# A minibinder interface with a YkgJ family protein

The target was a YkgJ family cysteine cluster protein from an Armatimonadota bacterium. Its binding site combined helices and loops bearing tryptophans, basic residues and several aspartates.

Target sequence: MRHDLITDIQQIGVLAKERHDENWRFRSYLKGWLDWPDARLDAFVREVYEGVAREIDCLSCAHCCRVMRIELDPEDIERLARRLEISPEEFEERYTELGEQRERQLARVPCPFLDGNRCSVYEDRPRDCLEFPHLDKEGFRFRCIGVIENAAYCPLVFNTLERLKARLPYHRRRRERYR

Starting minibinder, 94 residues: MLTREERELIKREYRAMLNGDSSGVSDEDRVLIRIAIRRLWRENGIDPDDAYDRLNRIARAGEVTEETLEELVAGFDEEDAEANLAYLVVFFHD

This is the structural model for those sequences.
Amino acid sequence: MRHDLITDIQQIGVLAKERHDENWRFRSYLKGWLDWPDARLDAFVREVYEGVAREIDCLSCAHCCRVMRIELDPEDIERLARRLEISPEEFEERYTELGEQRERQLARVPCPFLDGNRCSVYEDRPRDCLEFPHLDKEGFRFRCIGVIENAAYCPLVFNTLERLKARLPYHRRRRERYR
Amino acid sequence: MLTREERELIKREYRAMLNGDSSGVSDEDRVLIRIAIRRLWRENGIDPDDAYDRLNRIARAGEVTEETLEELVAGFDEEDAEANLAYLVVFFHD
């Protein structure tokens, strides 16, 4: 329900820290006890995520644009350079750097294209931004550490994770174990 | 004790993870693996809840090492230990 969502960024950070142990136990539950096929889990996560996403306006939040380092593939660079009317080489020089794994990424955090709470290049955003938070992809069971980390920053991820914990029999199993 | 088929299935998932190619391992196979591993642990006197709590502590501490993995499978029959080890590497992988 709409009243159950938490969208305050500071509160989410505090709660994610407080629930860190619980979230790691939830990961172990998913990987060790939930006897669903991976495709069933992925479909369920997608459904819960889509429900959360209908209630949260990312364009009004933009927190990932303030804290995340965005990876760029060659197609992203060409598209953005064209949008800005500069050469790809000039774009790389002015806006990008190599990360620790030698991946090309935007050189600045906060993102240089953030204008207030809106992306100034939204129609041409990098694939990494288009696909974030990656909760509608295959293999959720193998991305849990990243999901736990992102839950500290992103209202979509935080609320999706909380609804997953509430709607799977995770809590019932814990109570039965310790009765 | 794992069956021959269960041991081969667990090793197949491990190899699929290493190669990034899951075409030989279905979702149903992964359910069977989890059921088989929990049964193996129970048969060896290990409560699966306690096992997963221990694994969780190791993963959170960043202490997944060859030594730690060898300790986790110590005391199992050789063929079961090999398959159990393969399962654990997949479990720790994210």

Nothing was measured experimentally, and all structures and binding effects are computed predictions. Each trial mutated the parent, the best binder up to that point, which was replaced only where stated. Residues belong to the binder unless labelled as the target's.

## The C-terminal segment and outlying positions

In trial 1, V90L+H93Y was expected to enhance affinity, and the variant became the parent. L90 in helix 5 grazed target K31 as valine had, while Y93 in the adjoining loop kept a backbone hydrogen bond to that lysine. These nearly unchanged contacts did not explain the gain.

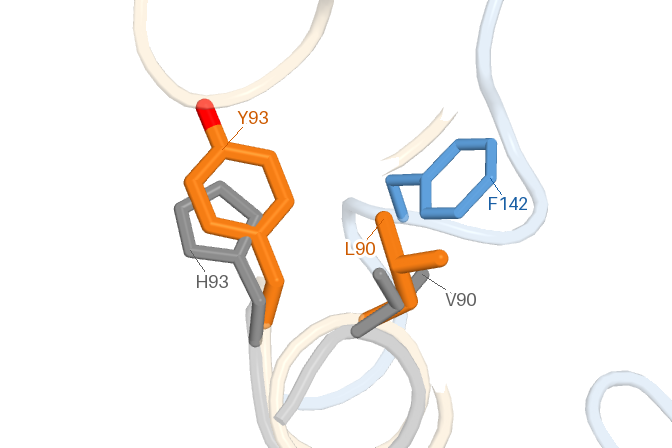
V90L and H93Y near target F142, with old side chains in gray, new ones in orange and the target in blue. Dashes in these pictures mark polar contacts in a single prediction; a bond that most other predictions lack is treated as absent in the text.

L69K+A74S+N84L, in trial 2, left predicted affinity about the same and was not kept. None of these positions touched the target consistently, before or after. Elsewhere, D94 lost its salt bridge to target K31 at no evident cost.

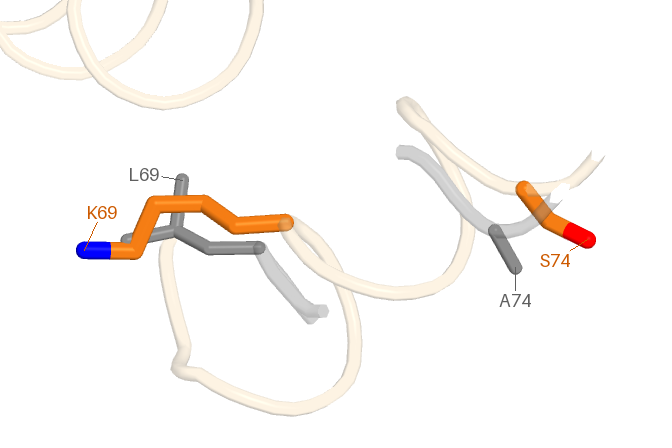
L69K and A74S, with no target residue near enough to show.

## Helices 2 and 3 around the target tryptophans

With R38E+D50R+R60G in trial 3, the modelled interaction became much weaker, and the binder could not be placed reliably. In the parent, R38, D50 and R60 had formed salt bridges with target D35, R177 and D21, respectively. The charge reversals probably turned attraction into repulsion, and glycine may also have loosened helix 3.

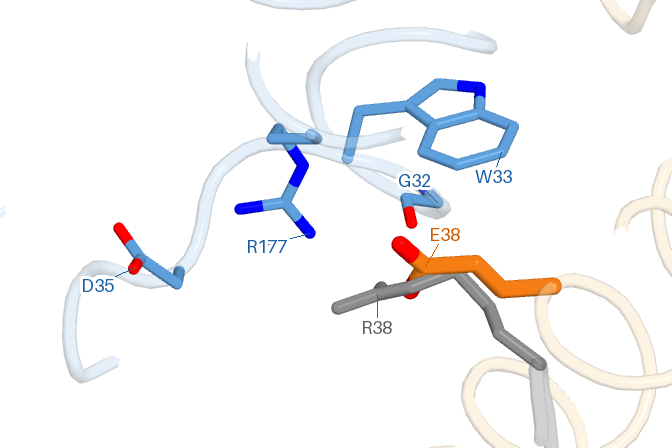
R38E with target G32, W33, D35 and R177.

Trial 4, I35W+Y52K, was expected to give a much weaker binder. W35 in helix 2 gained a hydrogen bond to target D35, and K52 in helix 3 retained the tyrosine's contacts with target G32 and W33. However, salt bridges from R34, D49 and D94 were lost. Lysine may have been a poor substitute for a ring beside the target's tryptophan.

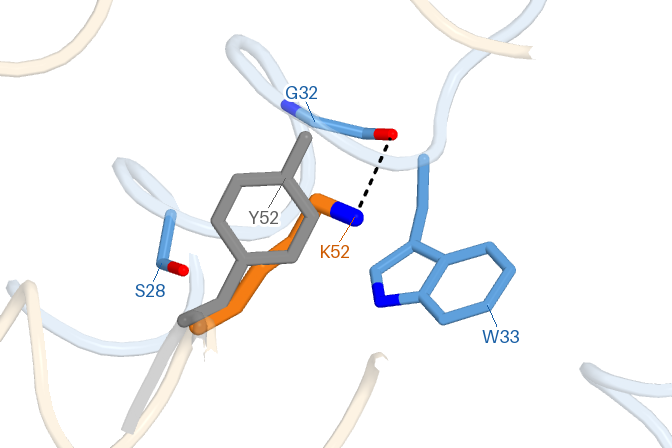
Y52K with target S28, G32 and W33.

V31Q+P48V+D49L was expected to reduce affinity in trial 5. D49 had hydrogen-bonded to target W33 and paired with target R173 and R177, whereas leucine only rested against target Y178. That loss plausibly outweighed a new hydrogen bond from Q31 to the backbone of target D35. V48 kept proline's contact with target W33.

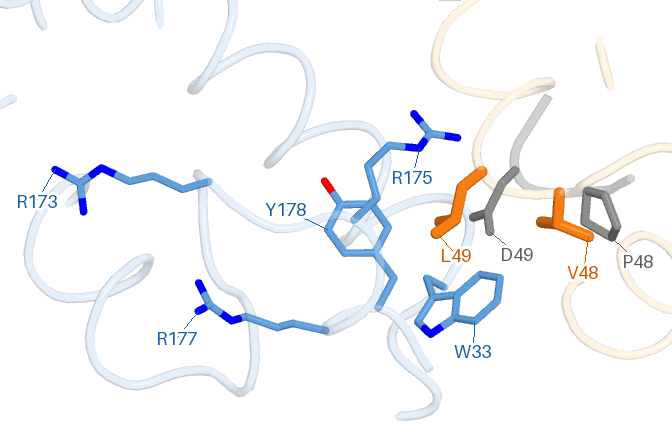
D49L and P48V with target W33, R173, R177 and Y178.

In trial 6, I10A+A59S+A61S strengthened the modelled interaction, and all three mutations entered the parent. Positions 10 and 61 made no lasting target contact, and S59 only brushed target W24, against which alanine had rested. Elsewhere, V31 met target P37, I35 settled against target D35, and Y87 hydrogen-bonded to the backbone of target K31. The benefit may therefore have been indirect.

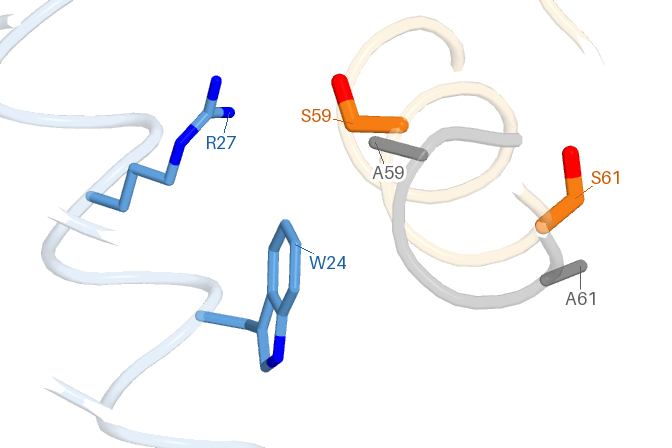
A59S and A61S with target W24 and R27.

## Helix 5 and its neighbours along the target helix

The I35H+F91Q variant of trial 7 was expected to be a weaker binder. H35 added a hydrogen bond to target D35, but Q91 gave up the ring's packing against target S28 and K31, along with a backbone hydrogen bond to the latter. A flexible, polar side chain probably covered this surface less well.

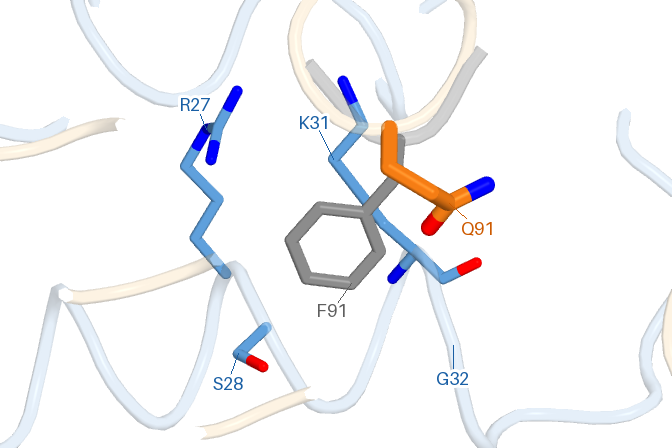
F91Q with target R27, S28, K31 and G32.

Trial 8 introduced L18R+N56D+F91W with little change in predicted affinity, so the parent stayed. W91 preserved phenylalanine's contacts, suggesting that another aromatic ring could serve. D56 exchanged packing against target W24 and S28 for a hydrogen bond to that serine, and position 18 remained outside the interface.

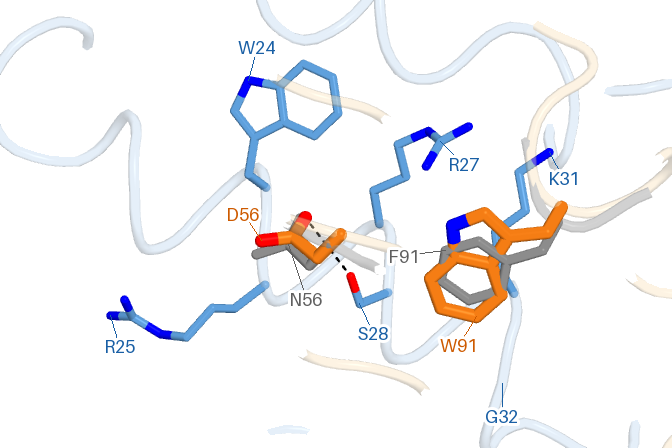
F91W and N56D with target W24, R27, S28 and K31.

The modelled interaction weakened with N84L+L90V in trial 9. Valine still touched target F142 but lacked the backbone hydrogen bond that L90 made to target K31 in this parent. Because N84L made no stable contact and had been tolerated in trial 2, the shorter side chain at 90 was the likelier cause.

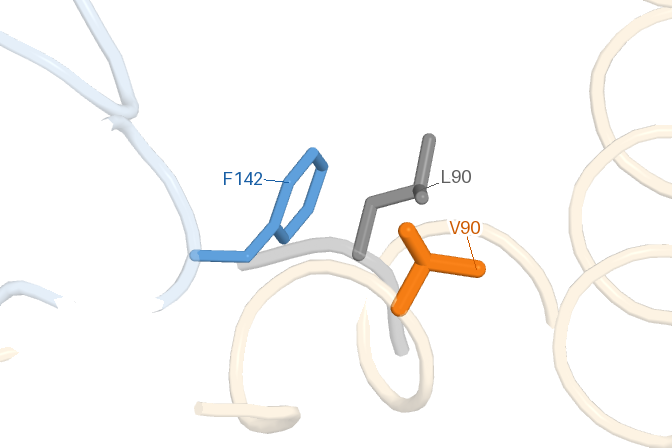
L90V beside target F142.

In trial 10, D50W+Y52V+F91S was expected to reduce affinity. W50 lost the salt bridge to target R177, V52 lost the hydrogen bond to the backbone of target G32, and S91 no longer lay against target S28 and K31. Replacing two aromatic rings with small side chains probably left a poorer fit.

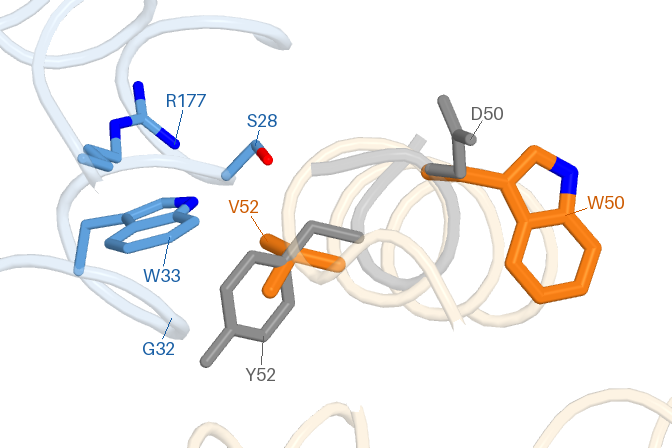
Y52V and D50W with target S28, G32, W33 and R177.

S59I+Y87W+D94L, in trial 11, was expected to yield a weaker binder. The terminal D94 had paired with target R27 and hydrogen-bonded to the backbone of target C144 and I145, roles that a leucine side chain cannot fill. W87 also lost tyrosine's hydrogen bond to target K31. Closer contact between I59 and target W24 evidently did not compensate.

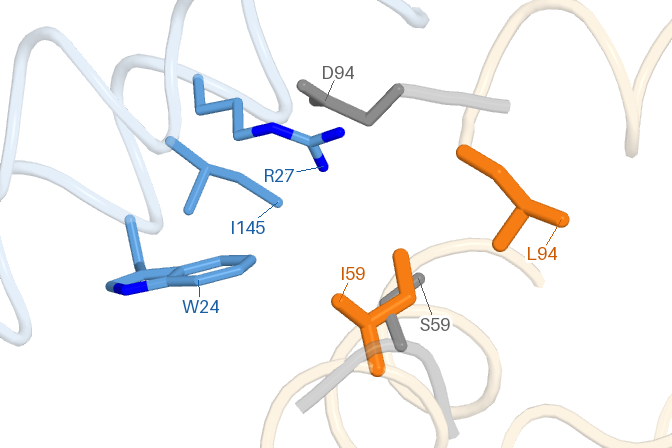
D94L and S59I with target W24, R27 and I145, the old binder superimposed on the new pose.

## Charged and aromatic contacts across the site

Trial 12, R34D+R38T+D49E, was expected to reduce affinity sharply, and no reliable binding arrangement emerged. R34 and R38 had both paired with target D35 and hydrogen-bonded to the nearby target backbone. Removing both and placing an acid near that aspartate probably undid the attachment of helix 2, although the effect of lengthening D49 could not be separated.

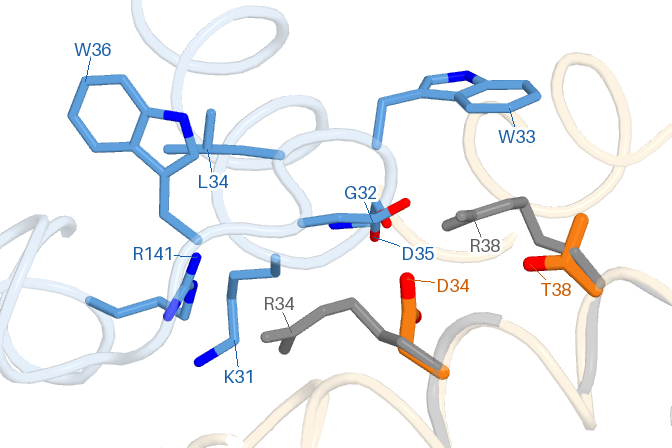
R34D and R38T superimposed on the parent's pose, with target G32, W33, D35, W36 and R141.

N56K+D94Y made the modelled interaction far weaker in trial 13, leaving the binder's placement uncertain. N56 had nestled against target W24 and S28, where a long cationic side chain may have fitted badly. Tyrosine at 94 removed the side-chain carboxylate that had engaged target R27, C144 and I145.

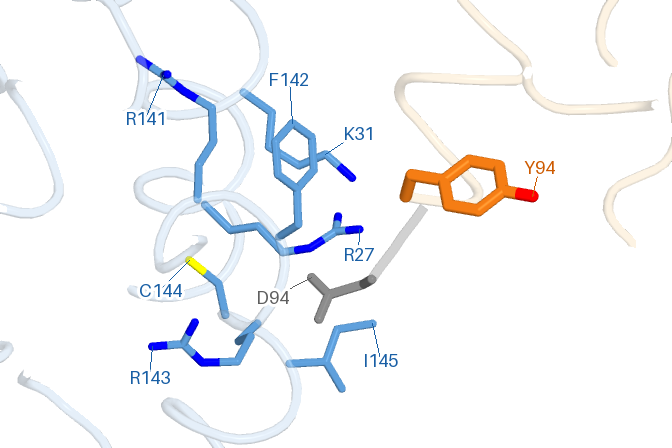
D94Y with target R27, K31 and R141 to I145.

In trial 14, R34D+D53Q was expected to produce a much weaker binder, with no dependable model of the complex. The mutations removed the charges that had paired with target D35 and R177, respectively. As in trial 12, D34 may have been repelled by target D35, though R34D was never tested alone.

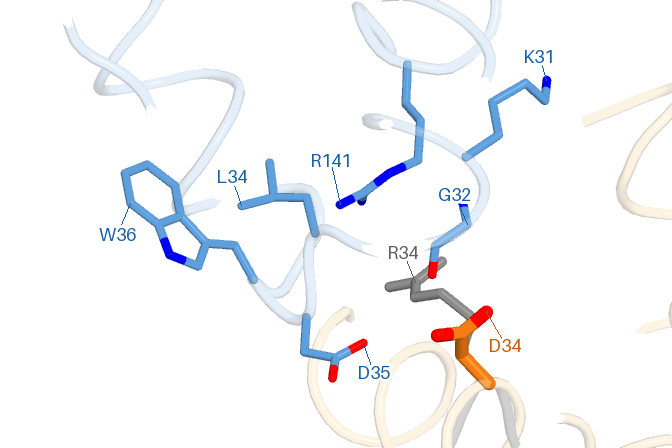
R34D superimposed on the parent's pose, with target G32, D35, W36 and R141.

P48V+L90K+F91L lowered predicted affinity in trial 15. V48 still touched target W33. K90 stayed against target F142 but lost the backbone hydrogen bond to target K31, and L91 lost contact with target R27 and S28. Helix 5 probably sat less snugly, with an added positive charge near an already basic surface.

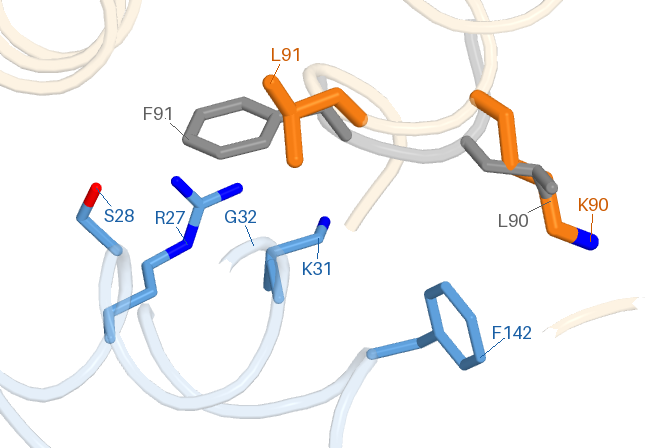
F91L and L90K with target R27, S28, K31 and F142.

With R38M+D53H, trial 16 was expected to reduce affinity greatly. Methionine lay against target G32, W33 and Y178 but lacked arginine's hydrogen bond to target G32 and salt bridge to target D35. H53 lost the pairing with target R177. Nonpolar contact apparently could not replace these polar interactions.

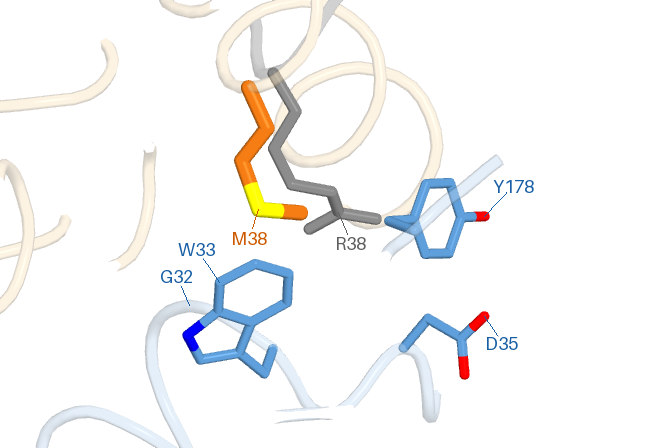
R38M with target G32, W33, D35 and Y178.

D50W+Y87F, in trial 17, was expected to bind about as well as the parent and was not adopted. Both the salt bridge from D50 to target R177 and the hydrogen bond from Y87 to target K31 disappeared. They therefore seemed dispensable, which pointed to the accompanying mutations as the likelier causes in trials 10 and 11.

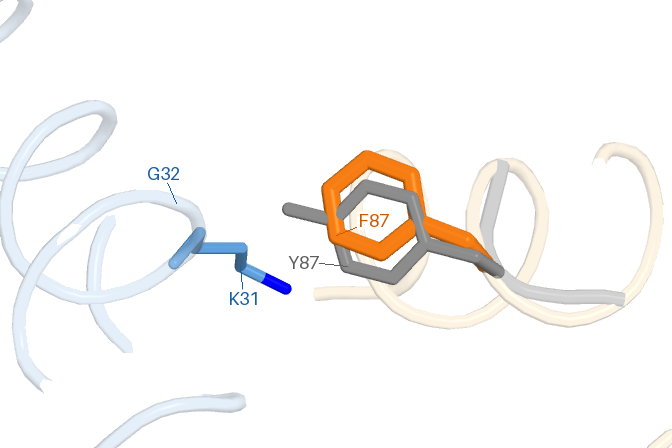
Y87F with target K31 and G32.

In trial 18, V31I+R42L+F91L weakened the modelled interaction. I31 kept valine's contacts with target D35 and P37, and position 42 remained peripheral. L91 again lost contact with target R27 and S28, consistent with a preference for an aromatic ring.

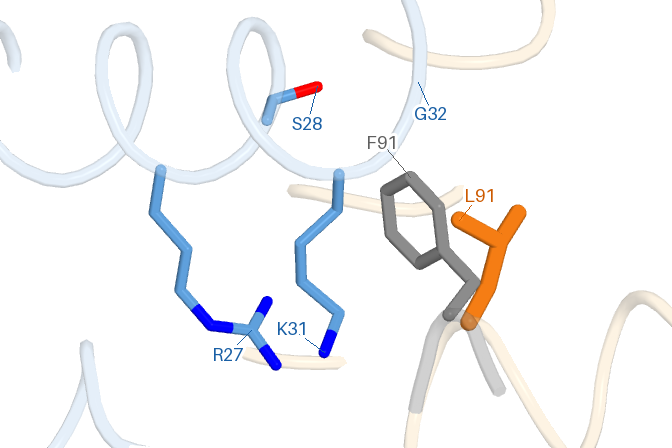
F91L with target R27, S28, K31 and G32.

## What the target favored

The best design came from trial 6 and carried I10A+A59S+A61S+V90L+H93Y. It was expected to be a much stronger binder than the starting design.

Final sequence: MLTREERELAKREYRAMLNGDSSGVSDEDRVLIRIAIRRLWRENGIDPDDAYDRLNRISRSGEVTEETLEELVAGFDEEDAEANLAYLVLFFYD

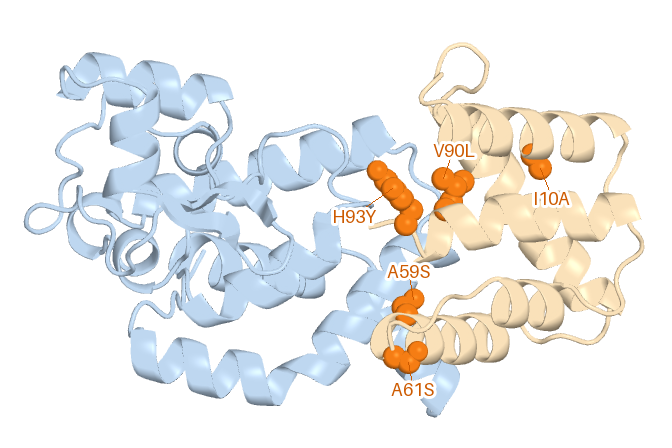
The final complex, with the target in pale blue, the binder in pale orange and side chains that differ from the start as orange spheres.

Since mutations were always made in groups, preferences at single positions are inferences. On helix 2, the predictions favored arginines at 34 and 38, which reached target D35 and the neighbouring backbone. On helix 3, they favored aspartates at 49 and 53 facing the basic patch of target R173 and R177, with tyrosine at 52 over target G32 and W33. Near the C terminus, they favored leucine at 90 against target F142, which Y93 also touched, an aromatic ring at 91 against target S28 and K31, and aspartate at 94 for target R27 and the backbone of target C144 and I145.

Positions 50 and 87 tolerated some change. The predictions disfavored removing or reversing the main interface charges and replacing the rings at 52 and 91 with nonaromatic side chains, even when other mutations added new contacts.